# Substitutions in a nanobody against UPF0235 protein A2521_10465

The target is the bacterial UPF0235 protein A2521_10465.

Target sequence: MKTANAGDLPASCLVEQQDGTLSLTVHVQPRASRTRLCGLHGNAVKLGITAPPLDGRANDMVIEFLARLFRLPKSALTIKTGHQSRAKILTIRTLSLQEAAGILELALRK

Starting nanobody, numbered sequentially along the chain: QVQLQESGGGLVQAGGSLRLSCAASGSISSDDLMGWYRQAPGKQREFVAISLDGNSYWAGSVKGRFTISRDNAKNTVYLQMNSLEPEDTAVYYCNVKTPDGSYWGQGTQVTVSA

A model of the two together, with the target as the first chain:
Amino acid sequence: MKTANAGDLPASCLVEQQDGTLSLTVHVQPRASRTRLCGLHGNAVKLGITAPPLDGRANDMVIEFLARLFRLPKSALTIKTGHQSRAKILTIRTLSLQEAAGILELALRK
Amino acid sequence: QVQLQESGGGLVQAGGSLRLSCAASGSISSDDLMGWYRQAPGKQREFVAISLDGNSYWAGSVKGRFTISRDNAKNTVYLQMNSLEPEDTAVYYCNVKTPDGSYWGQGTQVTVSA
Repeated sequence: MKTANAGDLPASCLVEQQDGTLSLTVHVQPRASRTRLCGLHGNAVKLGITAPPLDGRANDMVIEFLARLFRLPKSALTIKTGHQSRAKILTIRTLSLQEAAGILELALRK
Repeated sequence: QVQLQESGGGLVQAGGSLRLSCAASGSISSDDLMGWYRQAPGKQREFVAISLDGNSYWAGSVKGRFTISRDNAKNTVYLQMNSLEPEDTAVYYCNVKTPDGSYWGQGTQVTVSA
């Protein structure tokens, strides 16, 4: 896929909060063959993970993958909502909105 | 473990061009995220451009005027700045993000006069 959603991230997918942190909306697709970004799902980034759904290992895998993607320590990411849901919202610290959007858009083009 | 050295800054008239270089020492992978940021007096440091895996992304304020490029053999990232405007005046910083951490250069001053 040559171009996937470059410059077209949904407005609610990645949002800067009043305290300067970012909110990222993720839709988790469990039992994938490998952990990877799978495009967009509505207003969320679709993330495939290899773990079974809806447990602590799934949450750890989401955090580990996204920390690696954004080149941040895992402590910079936390799950704000959706610990027991495929629909998750994460808080990302120490990253600007434009920087995060750029990293996501470049990653989605792969 | 990564050291960065920026160069190429200076004084230029509006409409002019400058090319910044950032040479990295230490272990840099082609998968590491390299980029440019800038800080104008009295303002927060802001994102300018990033390069990853041969692809690039720019802040809206510099789109069409700045080009980021990367020479992996030399561990160097470049910022070509064209059609410079006085609001581009800032200290420009190189940044590399690796699994080990985020590394910054000391910065290079770019001053654009009317």

Every structure and outcome here comes from computation, not from measurement.

## L52→I and N55→L

In the binder's CDR2, L52 rests against target L106, which N55 only grazes. With L52→I and N55→L, is the candidate expected to bind more tightly or more loosely than the starting design?

Prediction: More loosely, so the starting design stays. No reliable binding pose emerges. Isoleucine branches closer to the backbone and may fit poorly at 52, but the two effects cannot be separated.

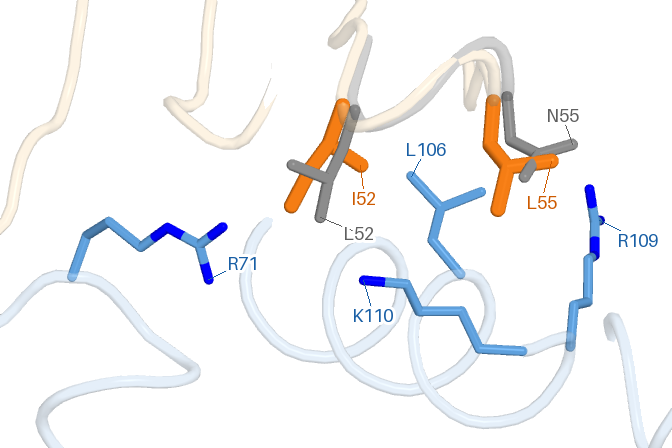
L52→I and N55→L overlaid on the earlier pose near target L106, R109 and K110, with old side chains gray, new ones orange and target residues blue. Dashes in these pictures mark polar contacts in a single prediction; the discussion ignores those that don't recur across predictions.

## K97→W

Binder K97, in CDR3, lies against target R71 and forms a salt bridge with target E99. Does K97→W leave predicted binding unchanged?

Prediction: No, binding goes down, and lysine stays. The model cannot place this candidate with confidence. Tryptophan has no charge to pair with E99, and its bulk may also crowd the site.

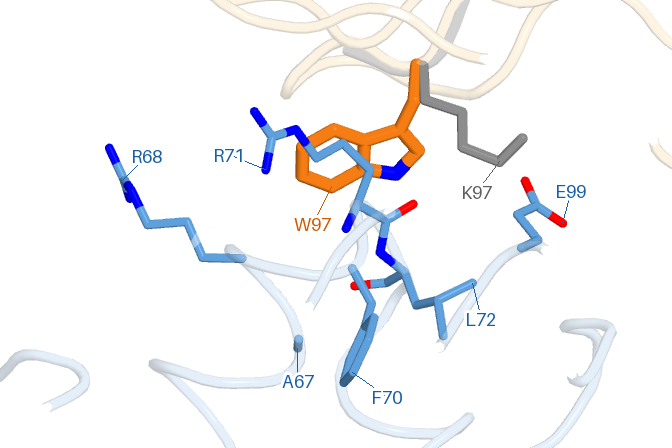
K97→W overlaid on the earlier pose near target R68, R71 and E99.

## L33→I

Binder L33, in CDR1, contacts target I103. Does L33→I damage predicted binding?

Prediction: It doesn't; binding improves, and this becomes the best design so far. I33 keeps the I103 contact and also meets target R71. Its different branching probably suits the space between these residues while preserving a hydrophobic surface.

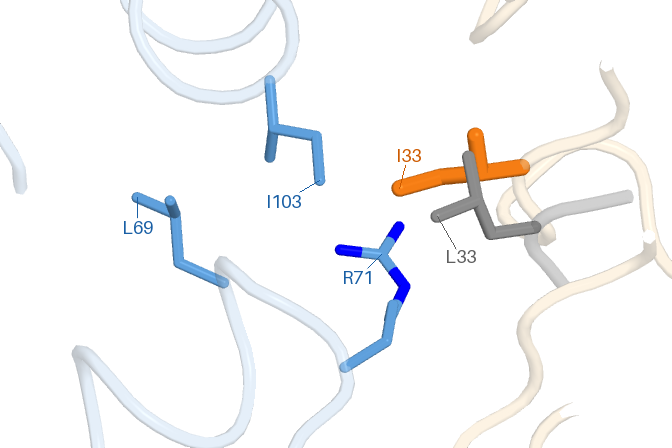
L33→I with target L69, R71 and I103.

## S51→D and N55→L

In CDR2, binder S51 has no lasting target contact, while N55 brushes target K2, L106 and R109. Should S51→D with N55→L bind more tightly or more loosely than the best design so far?

Prediction: More tightly, and both substitutions carry forward. L55 settles against target R109 and K110, binder L52 also reaches K110, and D51 makes no consistent contact. Leucine may cover the hydrocarbon stems of those basic residues, although neither substitution is tested alone.

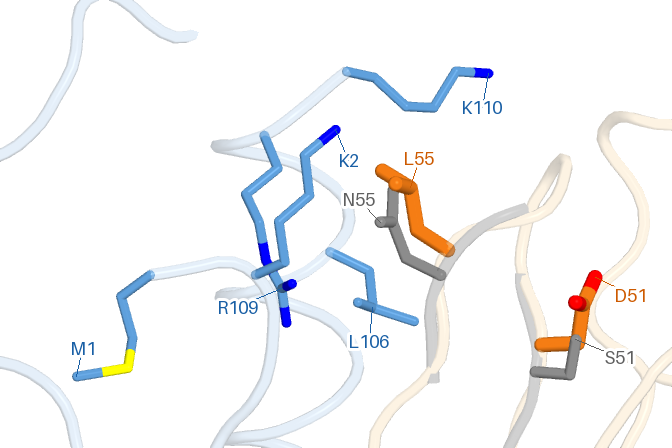
S51→D and N55→L near target K2, L106, R109 and K110.

## D31→Q

Binder D31, in CDR1, forms salt bridges with target R71 and K110, plus a backbone hydrogen bond to R71. Is predicted binding the same after D31→Q?

Prediction: No, it falls, so aspartate stays. Q31 keeps the backbone bond and hydrogen-bonds to K110, but the salt bridges vanish and binder L55 loses K110. A neutral amide seems a poor replacement for an acid on this positive patch.

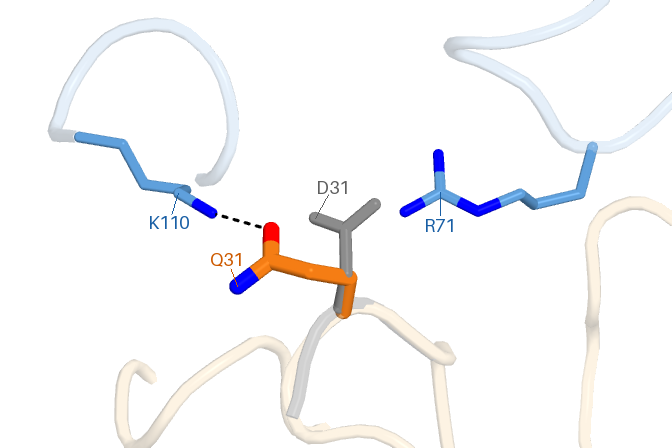
D31→Q with target R71 and K110.

## I33→S

Binder I33 sits against target R71 and I103. Does I33→S harm binding in the model?

Prediction: It does; binding suffers badly, and isoleucine stays. No dependable pose is found. Small, polar serine probably leaves bare the surface that isoleucine, and to a lesser degree leucine, can cover.

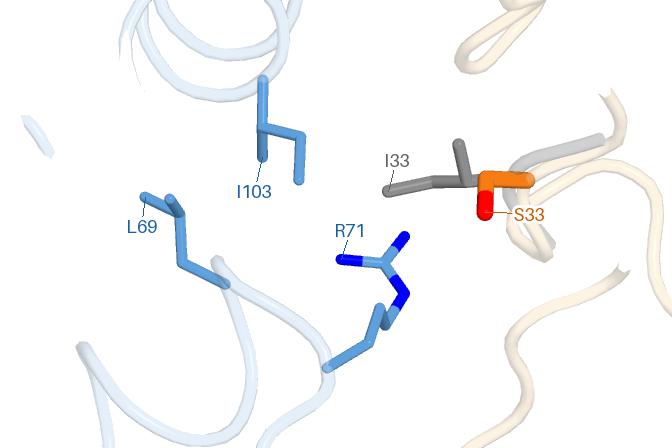
I33→S overlaid on the earlier pose near target L69, R71 and I103.

## I33→L and I50→P

Binder I33 touches target R71 and I103, while I50, in CDR2, meets G102, I103 and L106 on a target helix. Would you expect tighter or looser binding from I33→L with I50→P?

Prediction: Far looser, with no trustworthy pose, so both are dropped. Leucine at 33 undoes an earlier gain but allowed a pose in the starting design. Proline, which can disrupt a β-strand, is therefore the likelier cause of so large a loss, though it is not tested alone.

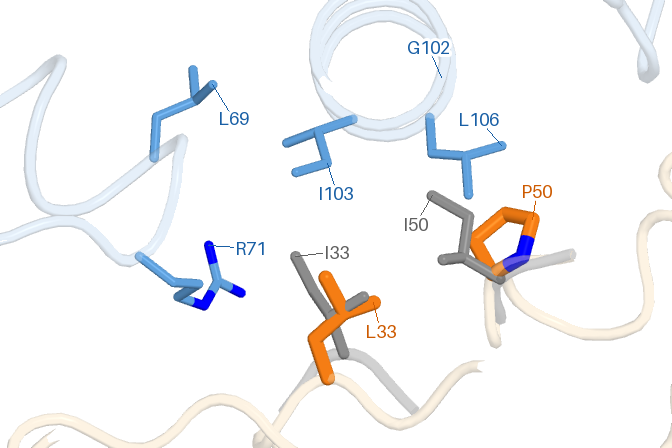
I33→L and I50→P overlaid on the earlier pose near target R71, G102, I103 and L106.

## Y57→L

Binder Y57, in CDR2, lies across target G102, E105 and L106. Does Y57→L leave computed binding as it is?

Prediction: No, it drops sharply, and tyrosine stays. The pose becomes uncertain. Glycine leaves a flat spot on the helix that a broad ring can probably cover better than a branched chain.

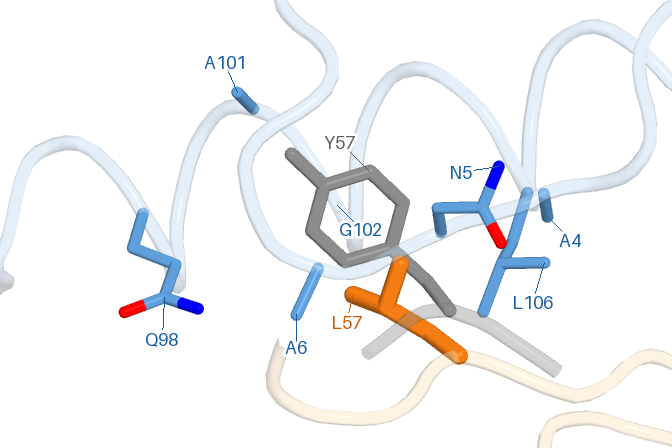
Y57→L near target A4, G102 and L106.

## P99→L

Binder P99, in CDR3, makes no sustained contact with the target. Does P99→L hurt predicted binding?

Prediction: It doesn't; binding improves, and leucine is kept. L99 reaches target R68. Binder D53 gains a salt bridge with target K110, while D31 loses its bridge to target R71. The longer side chain probably adds useful surface, and removing proline may also let the loop adjust.

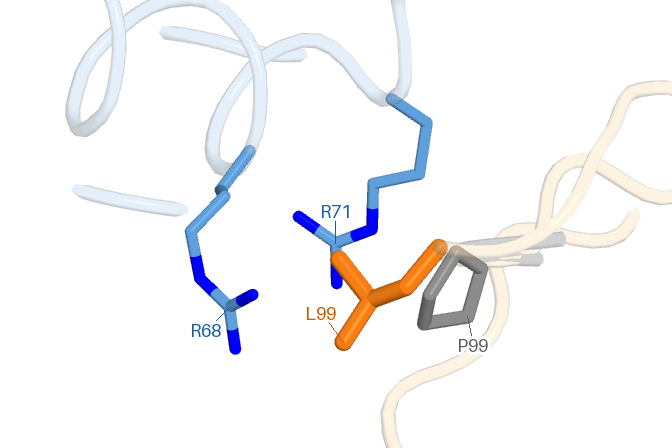
P99→L with target R68 and R71.

## L52→R

Binder L52 now contacts target L106 and K110. With L52→R, is modelled binding tighter or looser than in the best design so far?

Prediction: Tighter, and arginine carries forward. R52 lies against target L69 and hydrogen-bonds to its backbone, despite coming near the like charge of target R71. Binder D31 and D32 gain salt bridges with R71 and L99 gains contact with it, while L55 loses target R109. The new bonds plausibly outweigh the repulsion.

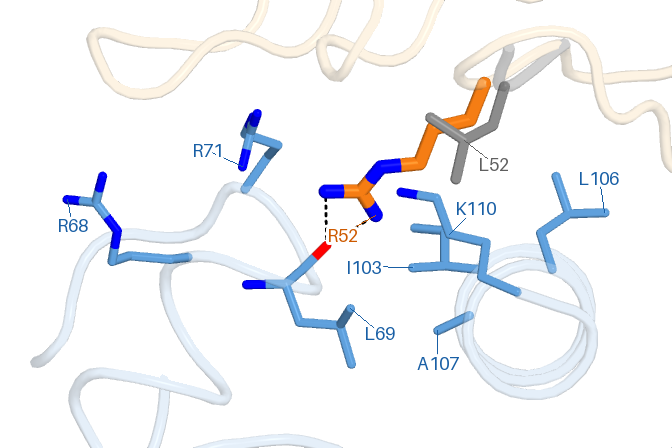
L52→R with target L69, R71, L106 and K110.

## S56→T

Binder S56, in CDR2, has a backbone hydrogen bond with target R109. Does S56→T leave predicted binding unchanged?

Prediction: Yes, essentially, and serine stays. T56 only skims target L106 and R109, without the hydrogen bond. That bond may contribute little, and the added methyl group brings no evident benefit.

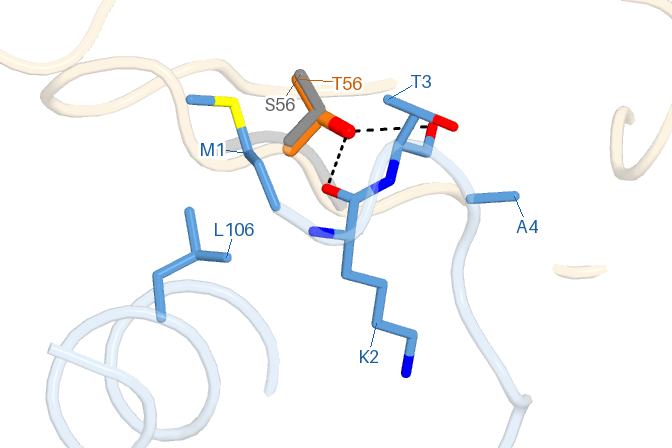
S56→T near target K2, A4 and L106.

## T98→K

Binder T98, in CDR3, has only glancing contact with target R71. Is T98→K expected to damage binding?

Prediction: It isn't; binding is stable, and threonine is retained. K98 likewise just grazes R71. The position is probably too peripheral for the added charge to matter.

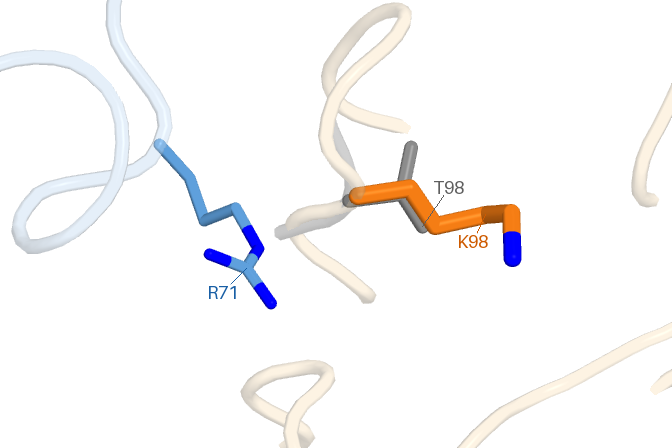
T98→K with target R71.

## S56→D

Binder S56 again starts with its backbone hydrogen bond to target R109. Should S56→D bind more tightly or more loosely than the best design so far?

Prediction: Neither; it binds about as well, so serine stays. D56 keeps that bond and rests against target K2, forming a salt bridge. A bridge so near the target's chain end may be too exposed to add much.

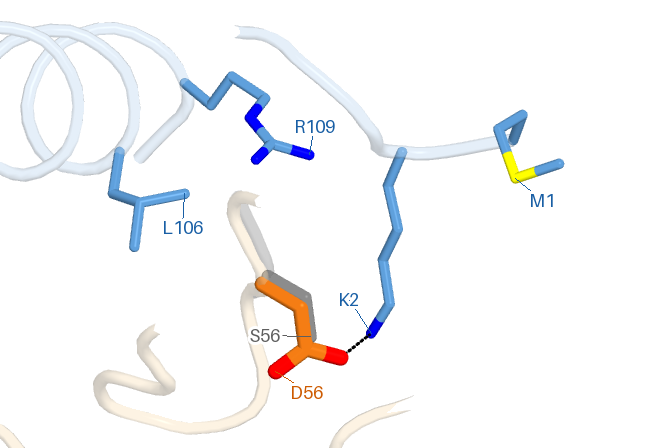
S56→D with target K2, L106 and R109.

## S29→G and S56→T

Binder S29, in CDR1, lightly touches target R71, and S56 has its backbone bond to target R109. Do S29→G and S56→T together leave predicted binding unchanged?

Prediction: No, binding goes down, and neither is kept. G29 has no regular target contact, T56 retains the backbone bond, and binder L55 regains R109. Since S56→T alone was neutral, suspicion falls on glycine. The contacts explain little, but it may make CDR1 too flexible.

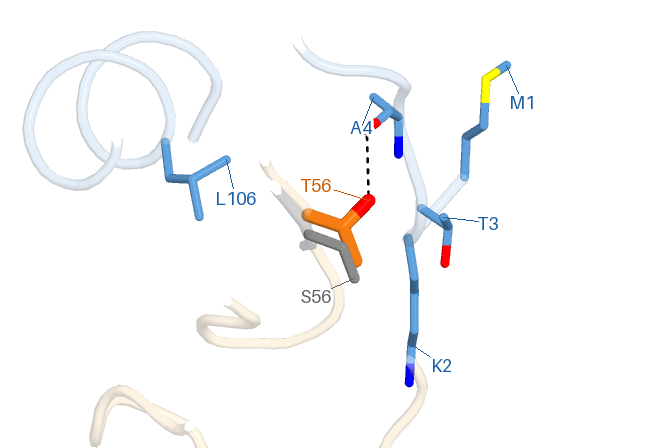
S56→T near target K2, A4 and L106.

## D32→R

Binder D32, in CDR1, forms a salt bridge with target R71. Does D32→R weaken modelled binding?

Prediction: It does, severely, so aspartate stays. R32 hardly meets R71. Binder D31 loses its bridge to target K110, and R52 and S56 lose their hydrogen bonds to target L69 and R109. Turning attraction into repulsion probably unsettles the wider interface.

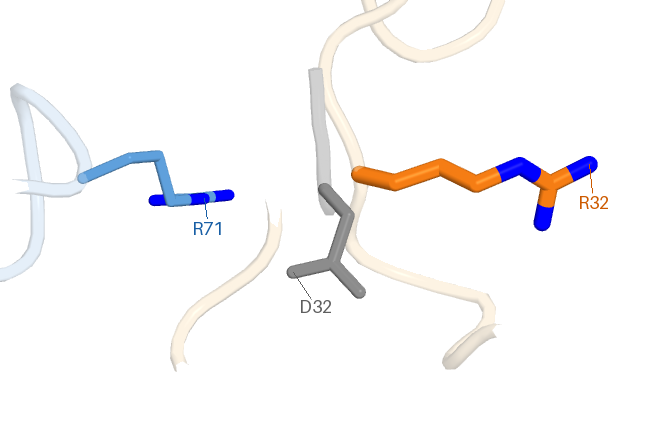
D32→R with target R71.

## Y57→I

Binder Y57 now covers target A4, G102, E105 and L106. Is Y57→I predicted to tighten or loosen binding?

Prediction: It loosens binding greatly, and tyrosine stays. I57 trades target E105 for A6, and binder L55 regains target R109. However, binder F47 loses target Q98, I50 loses target G102, and S56 loses its bond to R109. As with leucine, hydrophobicity alone seems unable to replace the ring's shape.

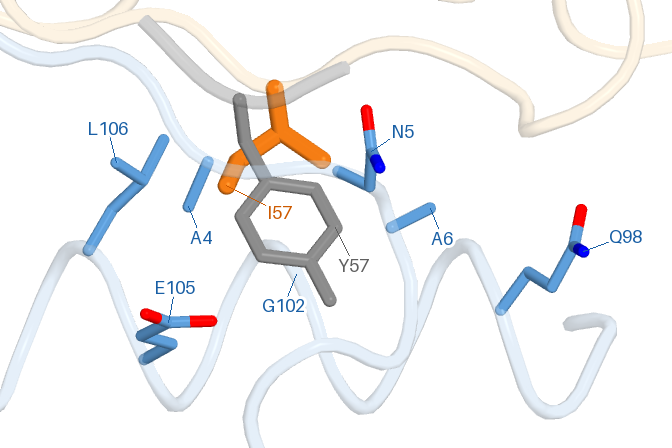
Y57→I with target A4, G102, E105 and L106.

## The resulting design

The best design overall carries L33→I, S51→D, L52→R, N55→L and P99→L. It is predicted to bind far better than the starting nanobody, with a confidently modelled interface.

Final sequence: QVQLQESGGGLVQAGGSLRLSCAASGSISSDDIMGWYRQAPGKQREFVAIDRDGLSYWAGSVKGRFTISRDNAKNTVYLQMNSLEPEDTAVYYCNVKTLDGSYWGQGTQVTVSA

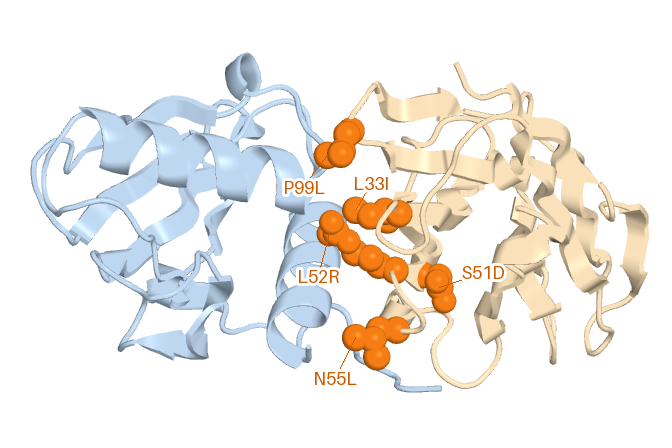
The whole final complex, with the target pale blue, the binder pale orange and side chains that differ from the start as orange spheres.

## What this target wants from a binder

The predictions favor close hydrophobic coverage of the target helix bearing G102, I103 and L106. Binder I33, I50 and Y57 supply it, with isoleucine preferred over leucine at 33 and tyrosine over either at 57. Binder K97 pairs with target E99, which the untested framework residues Y37 and F47 also contact.

Around target R71 and K110, the predictions favor acids at binder positions 31 and 32, with D53 also pairing with K110. R52 shows that a positive side chain can still fit here, perhaps because it bonds to the backbone of target L69. Leucine at binder 99 adds contact with target R68 and R71, while L55 helps only as far as is known in company with D51. Positions 56 and 98 tolerate the substitutions tried without gaining from them.

The predictions argue against neutralizing binder D31, reversing the charge of D32, putting serine at 33 or tryptophan at 97, and replacing the ring at 57 with a branched chain. Glycine at 29, proline at 50 and isoleucine at 52 are also suspect, although each appears only alongside another substitution.